The target is a YbaK/EbsC family protein from Peptococcus simiae.

Target sequence: MFVSDPVTSPPTGPLTPVQERIYALLEELEMPYQRVACEAAIRMEDCAAIEDRLATKIVKSLLLTNRQETAYYLYVLPGEAPYKASAFSQALGVARAQFAKASALQSLLGTDVGGTTILSAVWPAAREVQLVIDQACLAAPTLGCTDGTPTGYLKIASQDLLNLYLPACGRQVTLI

Starting minibinder sequence: GVTEEELRARIREVVREVAAAEGVTSEADLQKAEQFVFNVAEYRGLGPNDPKYVKPSRIRLRFLQ

All structures and binding outcomes described here were computed, and none was measured in an experiment.

The first variant made two swaps in the binder, Arg44→Met in helix 2 and Arg62→Ala in helix 3. Arg44 had hydrogen-bonded to the backbone of target Leu29 and rested against target Leu164, while Arg62 had formed a salt bridge with target Glu28. Predicted affinity decreased, so the starting design remained the parent, the best design so far. The variant could not be placed reliably on the target. Neither new side chain can supply arginine's polar contacts, so either swap may have contributed.

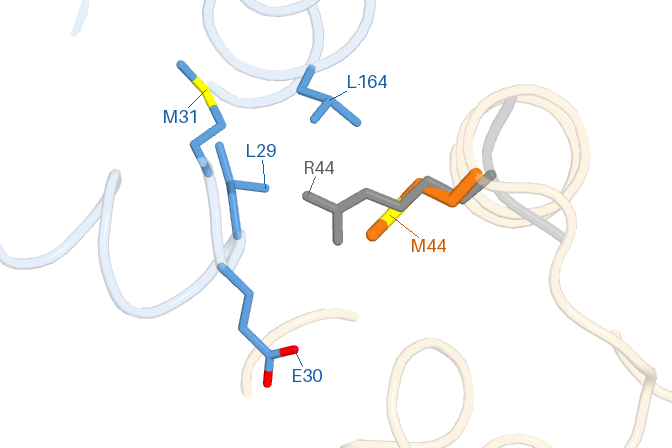
Arg44→Met, with the old side chain in gray, the new one in orange, and target Leu29, Glu30, Met31 and Leu164 in blue. These views use one predicted model apiece and draw its polar contacts as dashes; the discussion ignores those that don't recur across predictions.

Glu13→Gln in helix 1 and Ser57→Thr in helix 3 changed two residues that had no consistent contact with the target. This variant outperformed the parent in silico and took its place. The new residues made no lasting contact either, but the binder shifted, bringing its Tyr43 against target Asp160 and its Ile59 against target Glu28 and Leu29. That extra packing may explain the gain, though neither swap can be credited alone.

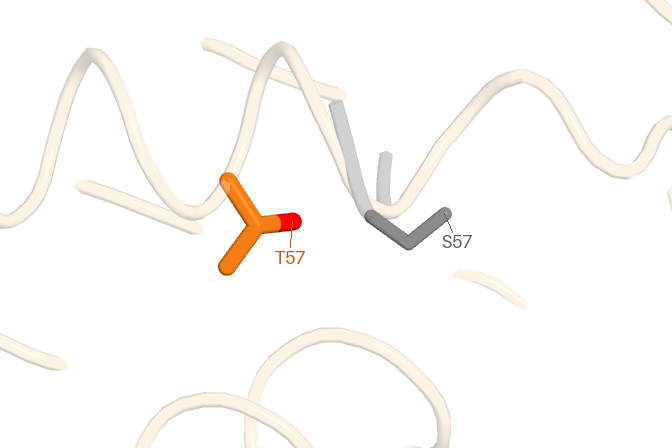
Ser57→Thr, with the old binder laid onto the new pose and no target residue near enough to draw.

Next came Phe36→Leu and Arg62→Leu. Phe36, in helix 2, had lain against target Pro167 and Ala168, and Arg62 had paired with target Glu28. The pair was computed to be strongly unfavorable and was dropped. No dependable binding pose emerged, perhaps because leucine offers neither a broad aromatic face nor a positive charge.

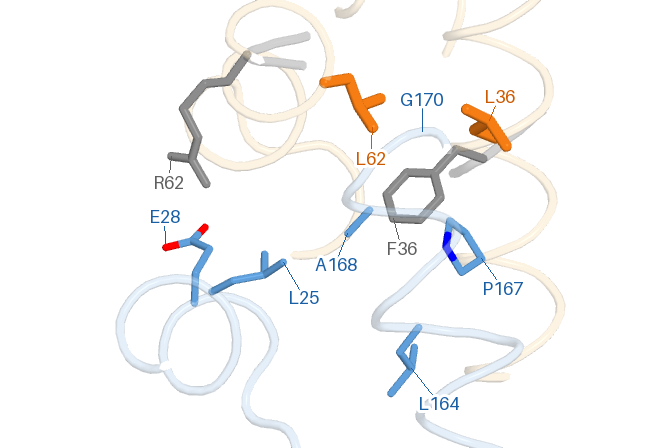
Phe36→Leu and Arg62→Leu, with target Leu25, Glu28, Leu164, Pro167, Ala168 and Gly170.

Phe36→Gln replaced the same ring beside target Pro167 and Ala168. It came with Lys55→Tyr in helix 3, where the lysine had touched target Glu28 and formed a salt bridge with target Glu30. The result was a much poorer predicted binder, and the parent stayed. The variant's position on the target was uncertain. A polar amide on a nonpolar patch and the loss of a charge pair were both plausible costs.

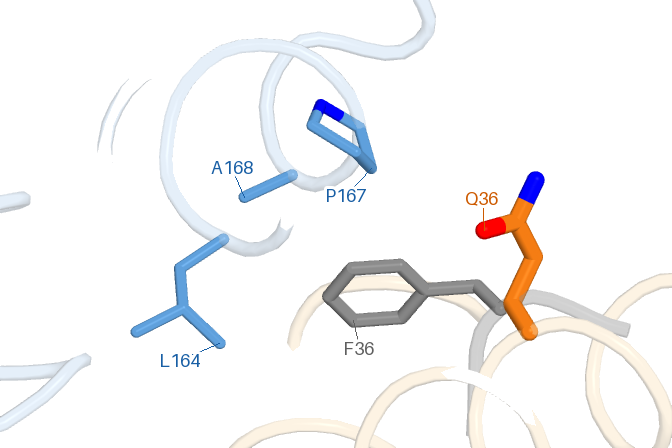
Phe36→Gln, with target Leu164, Pro167 and Ala168.

Glu4→Lys in helix 1 and Ala33→Val in helix 2 altered positions with no stable hold on the target. Predicted affinity increased greatly, and both swaps were carried forward. Neither new residue engaged the target consistently, so the contacts do not explain the improvement.

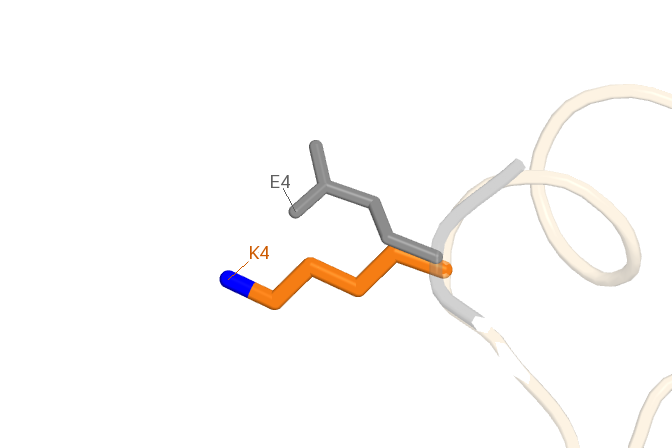
Glu4→Lys, with no target residue close enough to be shown.

Phe36→Leu was then paired with Arg62→His, changing the ring that met target Pro167 and Ala168 and the arginine that bridged to target Glu28. The predicted effect was strongly negative, and neither swap was kept. There was no trustworthy pose to inspect. Histidine is shorter than arginine and mostly uncharged at neutral pH, so it may have been a weak partner for the glutamate, but the missing ring could have mattered as much.

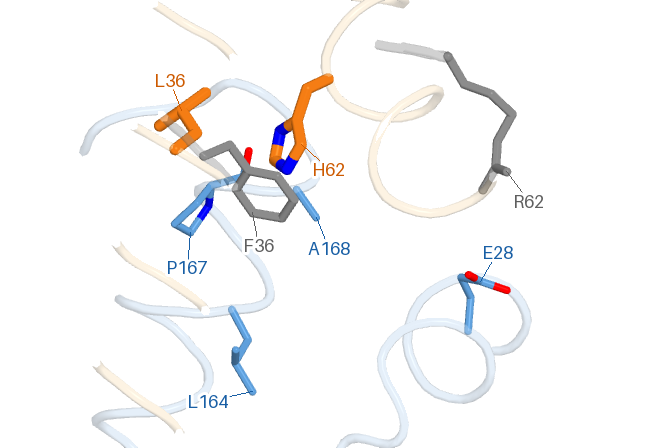
Phe36→Leu and Arg62→His, with target Glu28, Leu164, Pro167 and Ala168.

Phe63→Ile was a single swap in helix 3, where the phenylalanine had nestled among target Leu25, Val122, Ala168 and Cys169. It underperformed the parent in silico by a wide margin and was discarded. Isoleucine still reached target Leu25 and Cys169 but lost Val122 and Ala168. Being hydrophobic was apparently not enough, as the shorter, branched side chain covered less of this patch.

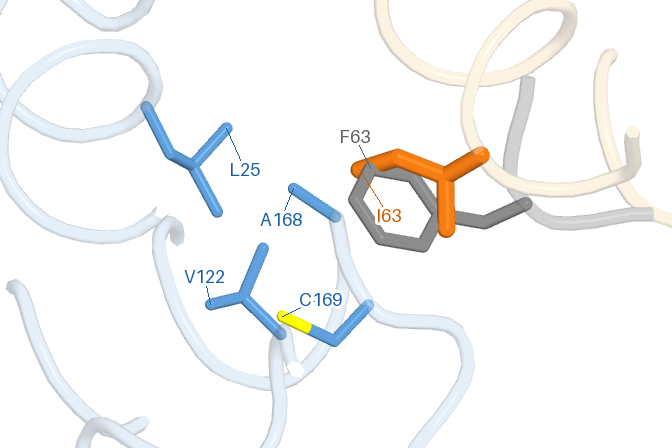
Phe63→Ile, with target Leu25, Val122, Ala168 and Cys169.

Another variant combined Val40→Trp with Arg62→His. Val40, in helix 2, had sat against target Leu164, and Arg62 had held its salt bridge to target Glu28. The combination was computed to be unfavorable, leaving the parent in place. Tryptophan kept target Leu164 and also reached Leu29, while histidine made no persistent contact. The added packing may not have repaid the lost salt bridge, or the bulky ring may itself have fitted poorly.

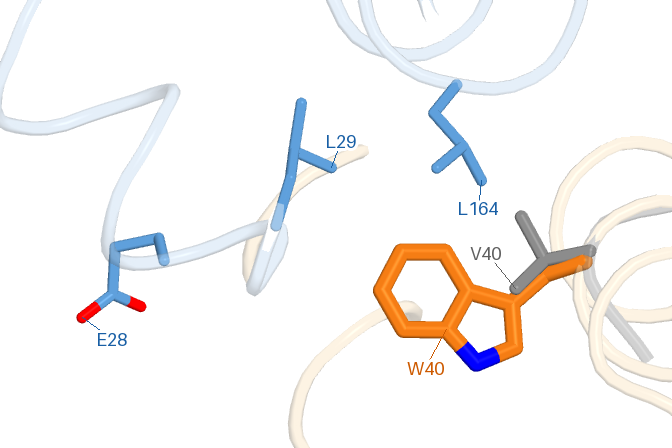
Val40→Trp, with target Glu28, Leu29 and Leu164.

Tyr43→Pro and Phe63→Asp followed. Tyr43, in helix 2, had lain along target Gln159, Asp160, Asn163 and Leu164, hydrogen-bonding to both the side chain and backbone of Asp160. Phe63 had covered target Leu25, Val122, Ala168 and Cys169. Predicted affinity decreased sharply, and the parent was retained. The variant had no reliable pose. Proline can disrupt a helix and aspartate is costly to bury against nonpolar groups, so either could have been responsible.

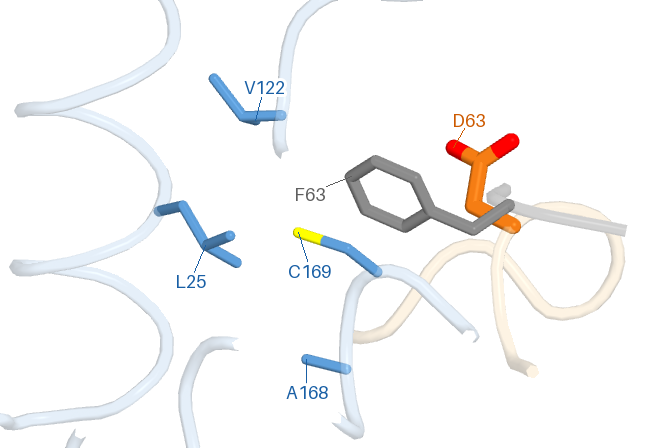
Phe63→Asp, with the variant laid onto the parent's pose beside target Leu25, Val122, Ala168 and Cys169.

Phe36→Asn and Arg44→Ser both fell in helix 2. The ring had contacted target Pro167 and Ala168, and the arginine had reached target Leu164 and the backbone of Leu29. This was a far poorer predicted binder and was set aside. Its placement was unresolved, possibly because the short polar side chains could not span the gaps that the larger ones had filled.

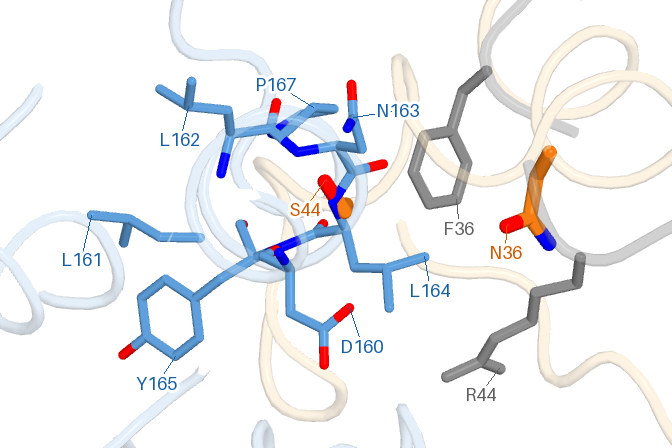
Arg44→Ser and Phe36→Asn, with the variant laid onto the parent's pose beside target residues Asp160 through Tyr165 and Pro167.

Pro56→Leu changed a helix 3 residue that had no regular contact with the target. The predicted effect was positive, and the variant became the parent. Leucine only grazed target Leu29, while the binder's neighboring Lys55 traded its packing against target Glu28 for a hydrogen bond to that residue's backbone. With so little direct contact, the gain may have come from letting the helix settle differently without proline.

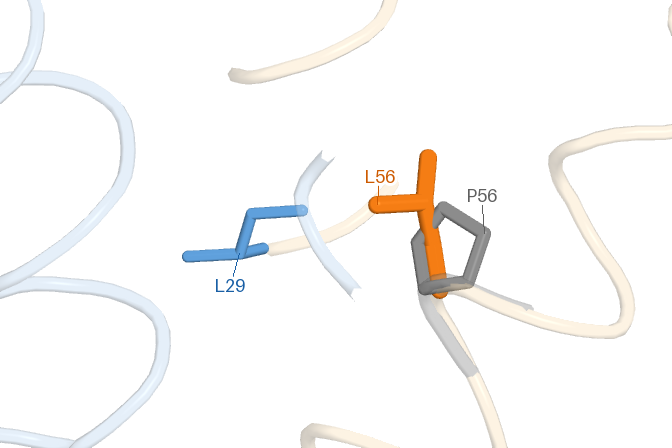
Pro56→Leu, with target Leu29.

Tyr43→Thr was tried alone. In this parent, the tyrosine had leaned on target Gln159, Asn163 and Leu164 and hydrogen-bonded to Asp160. The swap was computed to be highly unfavorable and was not kept. Threonine made no sustained contact, and binder Arg44 also lost its packing with target Leu164 and its hydrogen bonds to the backbones of target Leu29 and Glu30. This suggests that the large ring helped seat the surrounding stretch of helix 2.

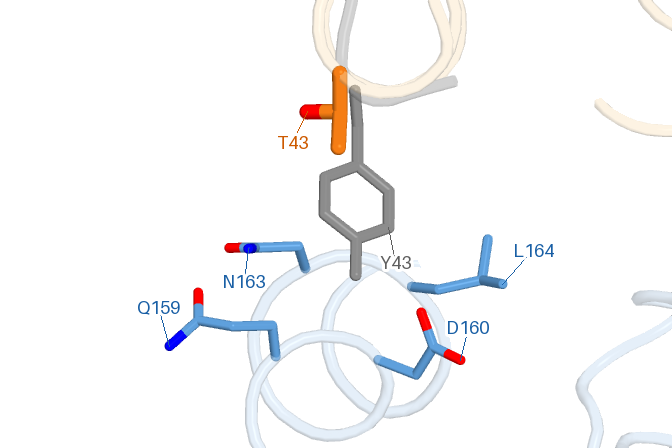
Tyr43→Thr, with target Gln159, Asp160, Asn163 and Leu164.

Tyr43→Phe changed the residue hydrogen-bonded to target Asp160, and the accompanying Phe63→Glu replaced the ring touching target Val122, Ala168 and Cys169. The variant underperformed in silico, so the parent stood. Phe43 lay against target Gln159, Asp160, Asn163 and Leu164 without the hydrogen bonds. Glu63 kept target Cys169 and gained a salt bridge and a backbone hydrogen bond with target Arg127, while binder Arg60 lost touch with target Ala168. The retained ring at 43 and the new charge pair may have cushioned the losses, but the two swaps cannot be separated.

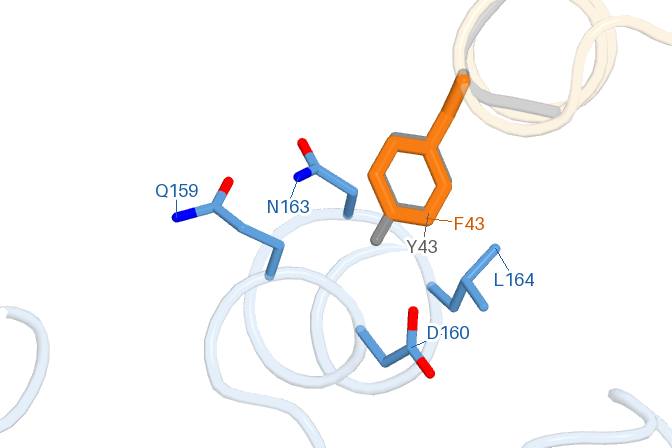
Tyr43→Phe, with target Gln159, Asp160, Asn163 and Leu164.

Val40→Met exchanged the valine resting on target Leu164 for a longer side chain. Predicted affinity decreased, and valine stayed. Methionine touched the same leucine and nothing new, so its extra length and flexibility probably carried a cost with no return.

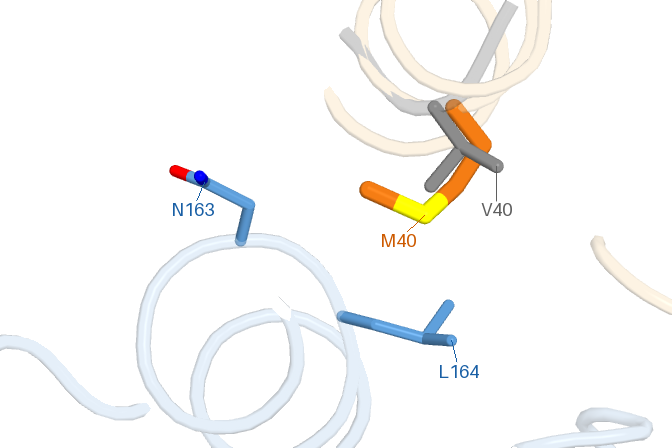
Val40→Met, with target Asn163 and Leu164.

Ala21→Glu in helix 1 and Gln31→Glu in helix 2 added negative charge at binder positions without lasting target contacts. Predicted affinity was essentially unchanged, and the parent was kept. Neither glutamate found a consistent partner on the target, which probably explains the neutral result.

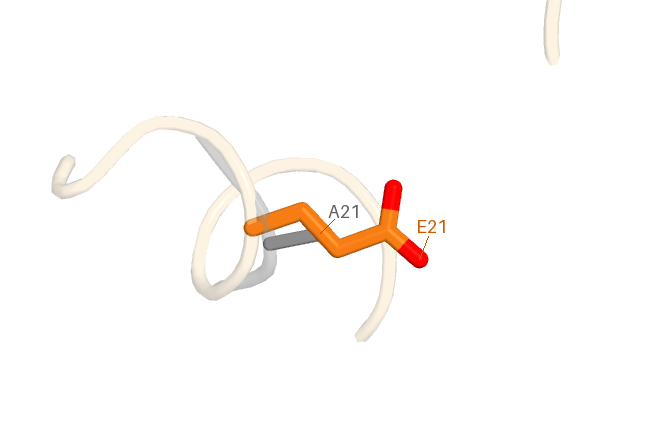
Ala21→Glu, with no target residue within drawing distance.

The best design overall was the one produced by Pro56→Leu, which also carried Glu4→Lys, Glu13→Gln, Ala33→Val and Ser57→Thr. It was a far better predicted binder than the starting design, and its interface was modelled with confidence.

Final sequence: GVTKEELRARIRQVVREVAAAEGVTSEADLQKVEQFVFNVAEYRGLGPNDPKYVKLTRIRLRFLQ

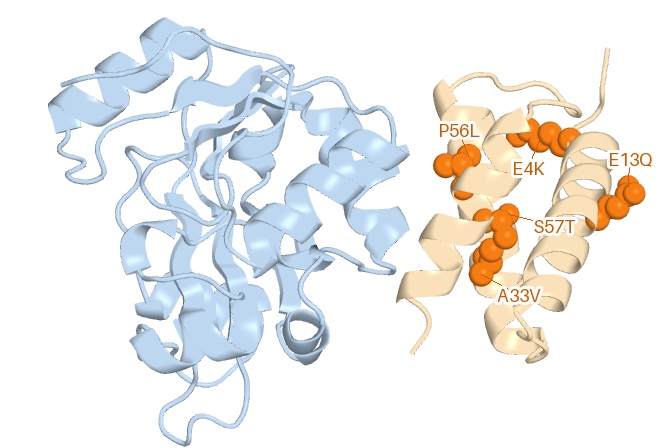
The whole final complex, with the target in pale blue, the binder in pale orange and the side chains that differ from the start as orange spheres.

Against this target, the predictions favored aromatic side chains at binder positions 43 and 63, where single swaps gave the clearest evidence. Tyr43 lay along the target helix from Gln159 to Leu164 and hydrogen-bonded to Asp160, while Phe63 covered target Val122, Ala168 and Cys169. Compact Val40 was preferred against target Leu164. Phe36 also appeared to suit target Pro167 and Ala168, although it was only ever changed alongside another residue.

Around that packing, the predictions favored long, positively charged side chains: binder Arg44 for the backbone of target Leu29 and Glu30, binder Lys55 for target Glu30, and binder Arg62 for target Glu28. This evidence also came only from paired swaps. Binder Lys52, Ile59, Arg60 and Gln65 added contacts but were never varied.

The models argued against small branched replacements for the rings at 43 and 63, larger side chains at 40, and combinations that removed Phe36 or the positive charges at 44, 55 and 62. Every predicted gain left the contacting residues in place and changed positions with little or no direct contact.